A nanobody against a DUF3077 domain-containing protein

A cysteine, the only one in the target sequence, lay amid a helical surface of this DUF3077 domain-containing protein. Around it were a nonpolar patch of valine and phenylalanine side chains, several acidic residues and an arginine.

Target sequence: MSPHSLAVSAIEASIETMLLPGSGPVEDAKAETLVVAYFSLLAIDSNEFKHYCERIRRIAERRKEAA

Starting nanobody: QVQLVESGGGLVQAGDSLRLSCAASGRTSGTYSMGWFRQALGKEREFVAVILSSIPFTYYTDSVKGRFTISRDNAKNTVYLQMNSLKPEDTAVYYCAREAGYLQLSLLFDDGPEYWGQGTQVTVSS

Computed backbone of the complex, before any changes:
Amino acid sequence: MSPHSLAVSAIEASIETMLLPGSGPVEDAKAETLVVAYFSLLAIDSNEFKHYCERIRRIAERRKEAA
Amino acid sequence: QVQLVESGGGLVQAGDSLRLSCAASGRTSGTYSMGWFRQALGKEREFVAVILSSIPFTYYTDSVKGRFTISRDNAKNTVYLQMNSLKPEDTAVYYCAREAGYLQLSLLFDDGPEYWGQGTQVTVSS
């Protein structure tokens, strides 16, 4: 598995856990940390980094508003 | 309640350096991620730089990479933006920003910060 494929798989899986009932700040922080880590390792590029940061933020905000 | 006060702006020539400061006051216990945005006349406010609180990570918009450096002094609750090799295109009002308490990378987006400073003008003449 390429570093990029591994990074995308890990990040997508962490975002899926953010969507589960009962998820909260722990899941949000885990997803954010993986995005930062894989960007720092050059496994995702700047456009992907911004994309994932935006997606994570939108999910967390939507959950906070629903609460 | 948090107040952010920027300083260090001014009028300089292309190629000059400036150092902006952002002093945080009020309810500042703990360490928070901080960022800089800028708004040129007639343009939308744009992300410039962010420094995270939880890990040694900084991120810059492409047009300033290699020229600008964000740093902080936690003892003073102050964040800095060192701006080297300034260009006329850097002319803008510079805003300091702080996140709400988690999702530190919300500072990449204009609608993400919870607290904003009043801004400091930087003008770079050719």

All structures and binding outcomes described here were computed predictions, and none was measured. Residues are numbered sequentially along each chain, without an antibody numbering scheme.

At the start, the binder's CDR2 loop covered target V36, F39 and F49, while CDR3 reached from target D28 and E32 across C53 to R57. Each mutant was made from, and compared with, the best design so far, called the parent.

The predicted effect of L103I and D111E, both in CDR3, was an improvement in binding. I103 kept the leucine's contact with target D28 and also reached I56 and A60, whereas E111 gave up a salt bridge to target R57. Binder Q104 gained a hydrogen bond to target E32. The added contacts may have outweighed the losses, though neither mutation was tested alone. This mutant became the parent.

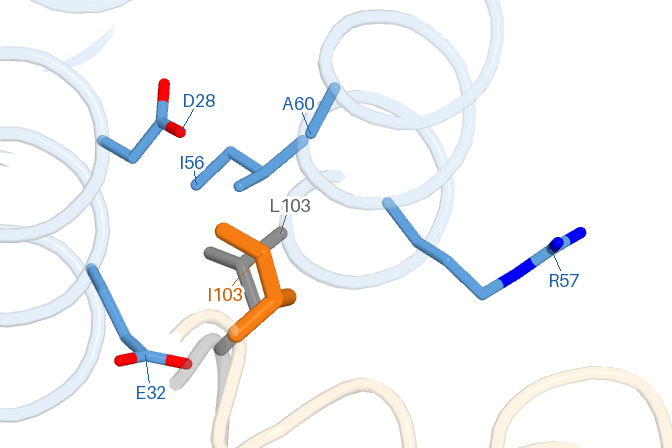
L103I, with the old side chain gray, the new one orange, and target residues including D28, I56 and A60 blue. Only one of the repeated predictions is pictured each time, with dashes for its possible hydrogen bonds; a bond that most other predictions lack is treated as absent in the text.

As for E114D in CDR3, the mutant was predicted to bind about as well as the parent. Neither acid made a lasting contact with the target, so side-chain length presumably mattered little. Binder Y102 gained contacts with target P25 and D28 without evident benefit, and the parent was retained.

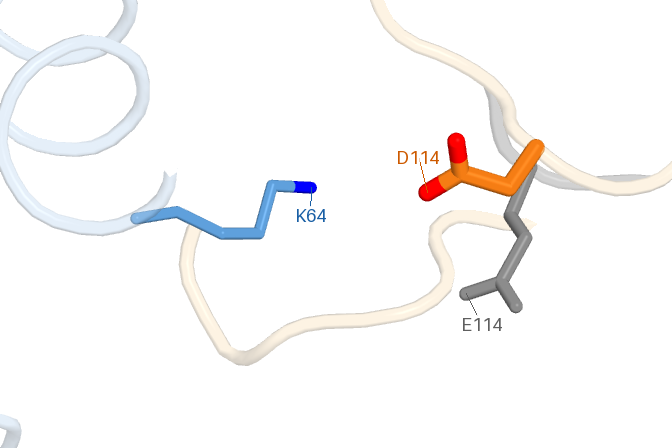
E114D, shown with target K64.

Y59M in CDR2 and Y102N in CDR3 together loosened the binder's modelled grip. Methionine lay against target F39 and F49 as the tyrosine had, and binder residue 102 remained at the fringe of the interface. Binder Q104 lost its added hydrogen bond to target E32. The contacts did not single out either mutation, and both were dropped.

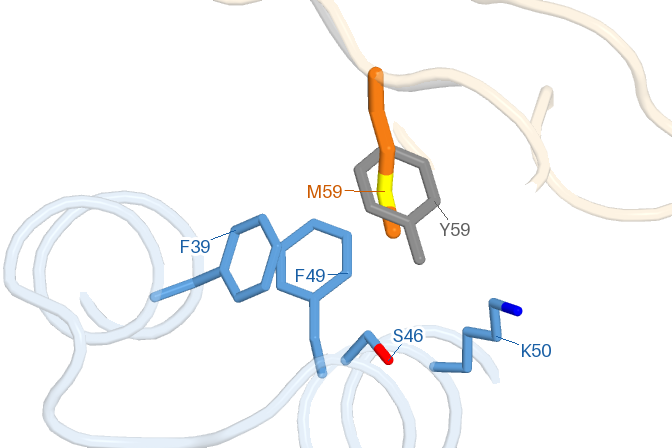
Y59M, with target F39, S46, F49 and K50.

The CDR3 mutant F109H showed a loss of predicted affinity. Phenylalanine had spanned target C53, E54 and R57, but histidine held only R57. The smaller, more polar ring probably made a poorer cover for the cysteine and the neighboring carbon chains. F109 stayed.

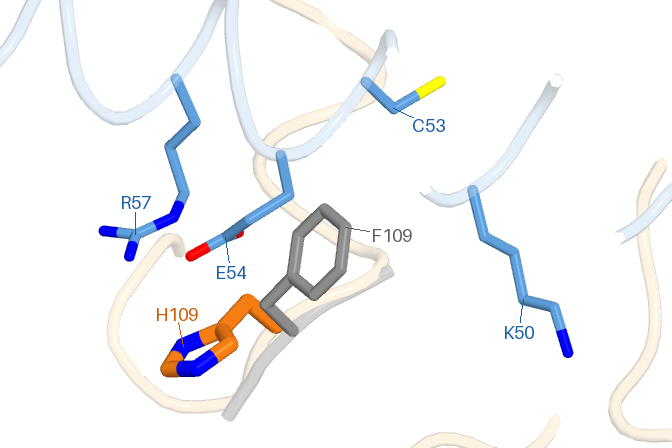
F109H, with target C53, E54 and R57.

F57Y in CDR2 seemed to diminish predicted affinity greatly. The phenylalanine had nestled among target V36, F39 and F49, whereas tyrosine kept only V36. A buried hydroxyl needs room and a hydrogen-bond partner, which this nonpolar patch may not have offered. The mutation was discarded.

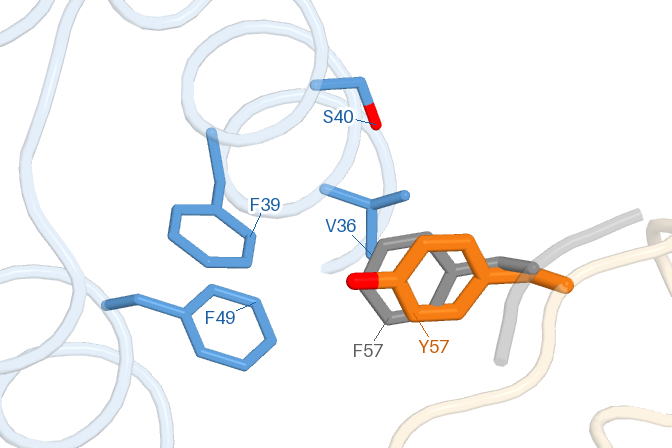
F57Y, with target V36, F39 and F49.

The computed effect of I55L in CDR2 and L105I in CDR3 was about neutral. L55 still rested on target V36. I105 preserved the backbone hydrogen bond to target E32 and the contact with C53, while trading F49 for I56. Exchanging these aliphatic isomers appeared tolerable, but the parent stood.

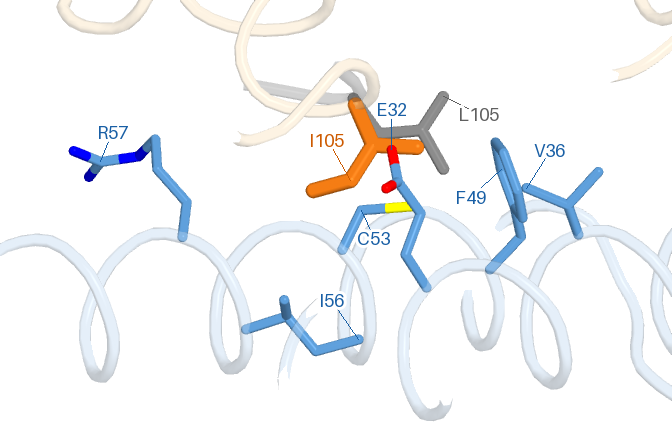
L105I, with target E32, F49, C53 and I56.

As for L105N and G112D in CDR3, the mutant was expected to bind far worse, and it could not be placed reliably on the target. L105 had lain against target E32, F49 and C53, while G112 had only grazed R57. A polar amide in the leucine's largely nonpolar seat was a plausible cause, although replacing glycine could also have strained the loop. Neither was kept.

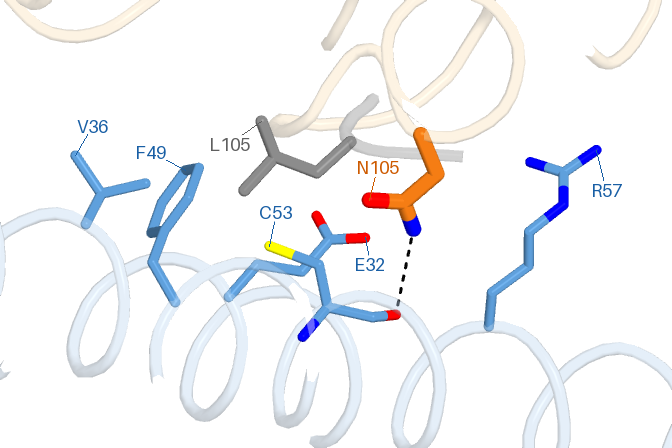
L105N, with target E32, V36, F49 and C53.

F57P sharply weakened the binder's predicted hold and left its position on the target uncertain. Proline lacks the reach of the ring that had met target V36, F39 and F49, and it may also have distorted the CDR2 backbone. The parent was unchanged.

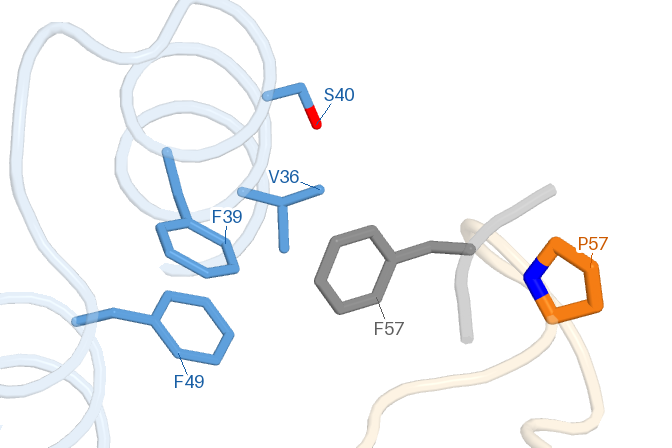
F57P, with target V36, F39 and F49.

The CDR3 mutant carrying S106G and F109L showed a large loss of predicted affinity. Glycine scarcely reached target R57, where serine had rested. L109 kept target E54 and R57 but lost C53, as did binder L108. Uncovering the cysteine may have been costly, as with F109H, but the two mutations could not be weighed separately. Both were set aside.

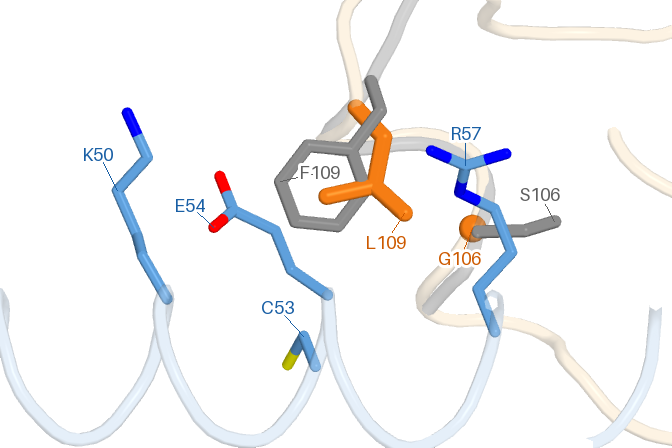
F109L and S106G, with target C53, E54 and R57.

F57M with Y59W appeared to reduce computed affinity severely, and no dependable complex emerged. The original CDR2 rings had shared target F39 and F49. A flexible methionine beside a bulky tryptophan probably could not reproduce that fit, although both are hydrophobic. The parent was retained.

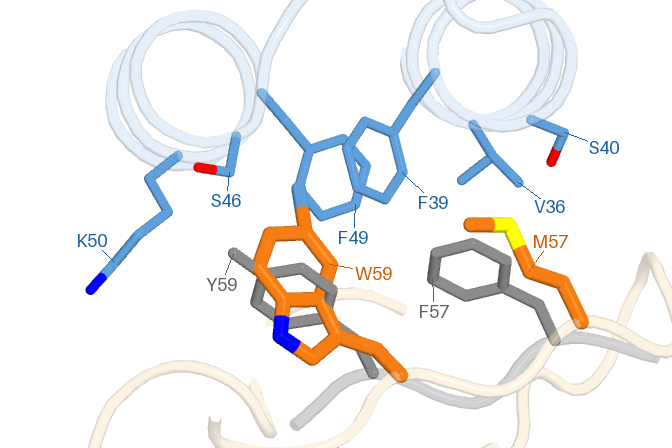
F57M and Y59W, with target V36, F39 and F49.

The effect of E99P and S106I in CDR3 was an improvement in predicted binding. Isoleucine lay against target R57 as serine had, presumably offering more nonpolar surface to the arginine's carbon chain. Binder residue 99 had no persistent target contact before or after, though proline may have stiffened the loop. Binder L105 shifted from target F49 to V35 and V36. Both mutations were carried forward, their separate contributions unknown.

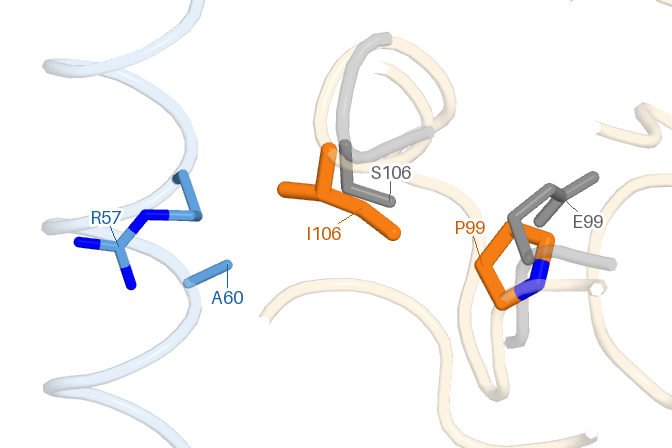
S106I and E99P, with target R57 and A60.

As for Q104L and L108V in CDR3, modelled binding was far worse, with no trustworthy placement of the binder. Q104 had made a backbone hydrogen bond to target E32, and L108 had covered target F49 and C53. Valine may have fallen short of that surface, or leucine may have suited the acidic neighborhood poorly. The pair was dropped.

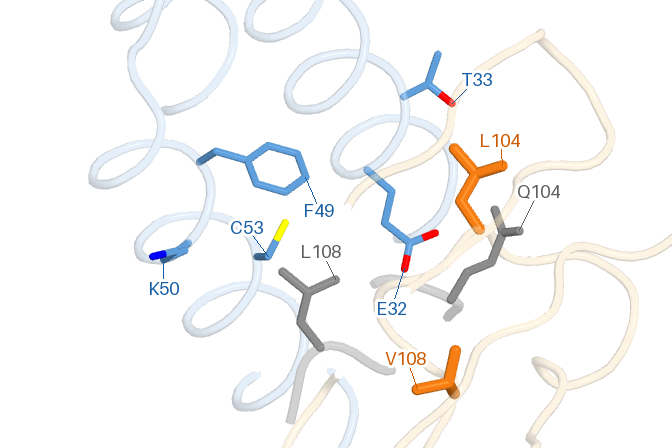
Q104L and L108V, with target E32, F49 and C53.

L52K in CDR2 and I106G in CDR3 loosened the predicted grip. Where leucine had only brushed target V36, lysine lay against it and formed a salt bridge with E32. Glycine, however, nearly lost touch with target R57. The new ion pair apparently did not repay the lost packing or added flexibility, and the parent stood.

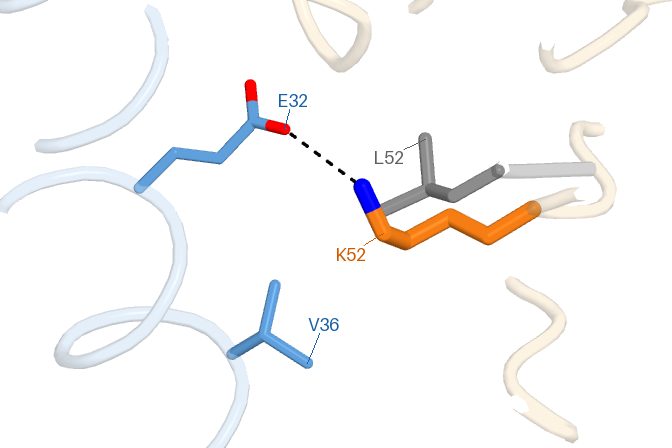
L52K, with target E32 and V36.

Mutant I106W showed a steep fall in predicted affinity. Tryptophan kept target R57 and extended to E61, but binder I103 lost target A60 and binder L105 lost target V35. The large ring may have displaced its neighbors, a cost that new hydrogen bonds elsewhere did not offset. I106 stayed.

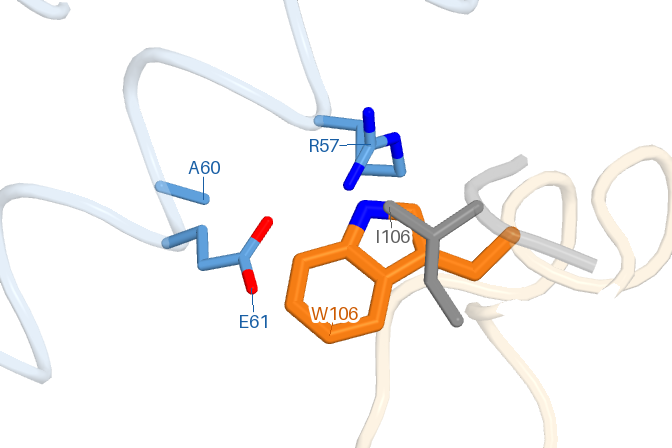
I106W, with target R57, A60 and E61.

Y102N on its own seemed to enhance predicted affinity. Tyrosine had merely skimmed target E32, whereas asparagine settled against P25 and hydrogen-bonded to D28. A short amide apparently suited this acidic edge. The earlier loss with Y59M and Y102N might therefore have come from the methionine, although the parent had also changed since then. This mutant became the parent.

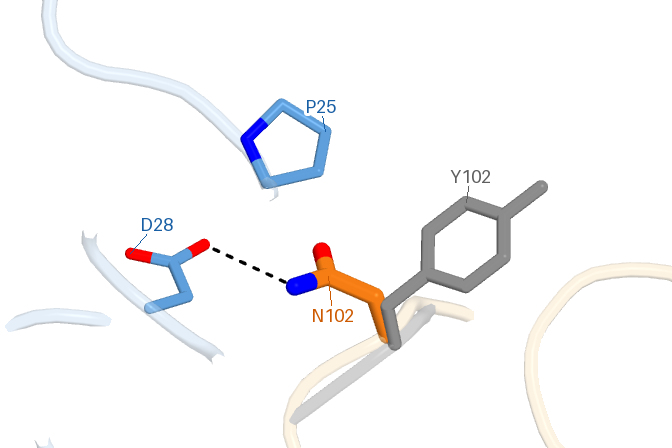
Y102N, with target P25 and D28.

The computed effect of I106Y was a large reduction in binding. Tyrosine kept target R57 and added A60, while binder I103 again lost target A60 and binder L105 lost target V35. The resemblance to I106W suggested that an aromatic ring crowded this part of CDR3. The mutation was discarded.

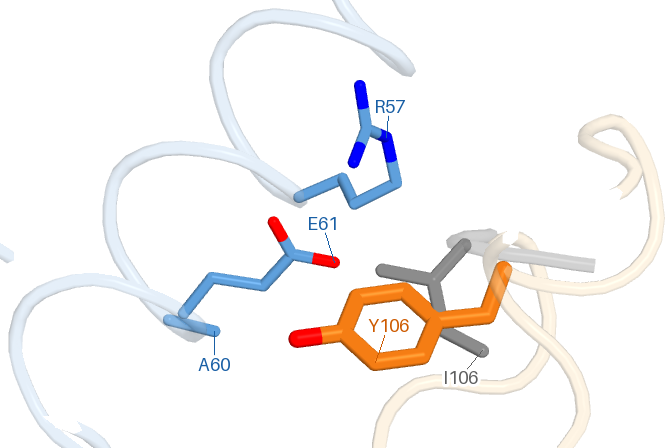
I106Y, with target R57, A60 and E61.

As for F57I, the mutant was predicted to bind far worse, and its bound arrangement was unresolved. Isoleucine is nonpolar, but its branched shape probably could not replace a flat ring among target V36, F39 and F49. The parent was retained.

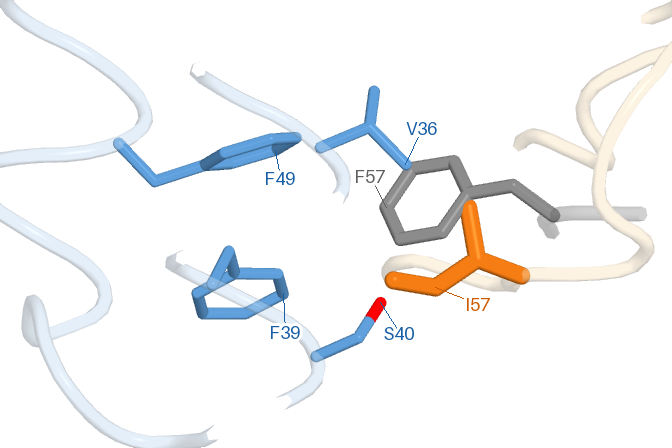
F57I, with target V36, F39 and F49.

The best design overall carried E99P, Y102N, L103I, S106I and D111E, all in CDR3. It was predicted to bind far better than the starting nanobody, and its interface was modelled with confidence.

Final sequence: QVQLVESGGGLVQAGDSLRLSCAASGRTSGTYSMGWFRQALGKEREFVAVILSSIPFTYYTDSVKGRFTISRDNAKNTVYLQMNSLKPEDTAVYYCARPAGNIQLILLFDEGPEYWGQGTQVTVSS

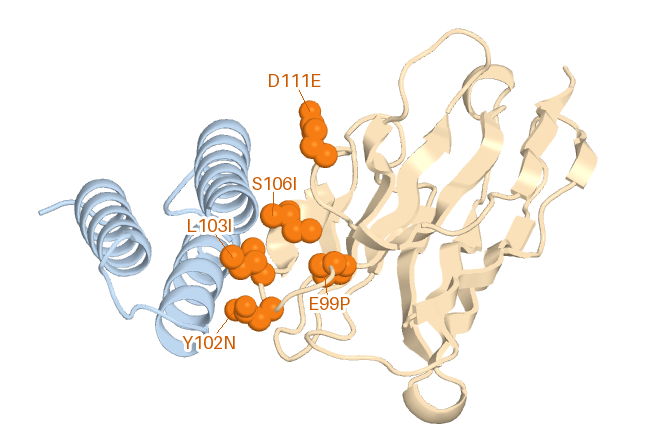
The final complex, with the target pale blue, the binder pale orange and the side chains that differ from the start as orange spheres.

The predictions favored a closely fitted nonpolar core. Binder position 57 called for phenylalanine against target V36, F39 and F49, with Y59 alongside. Binder L105, L108 and F109 enclosed target C53, and isoleucine appeared acceptable at 105. Medium-sized aliphatic side chains suited binder position 103, against target I56 and A60, and position 106, against target R57. At the acidic edge, the favored design had hydrogen bonds from binder N102 to target D28 and backbone hydrogen bonds linking binder Q104 and L105 to target E32.

The predictions disfavored every tested replacement of binder F57, aromatic rings at 106 and histidine at 109. Paired mutations also cast doubt on glycine at 106, asparagine at 105 and smaller side chains at 108 or 109. Across the core, shape appeared to matter as much as hydrophobicity.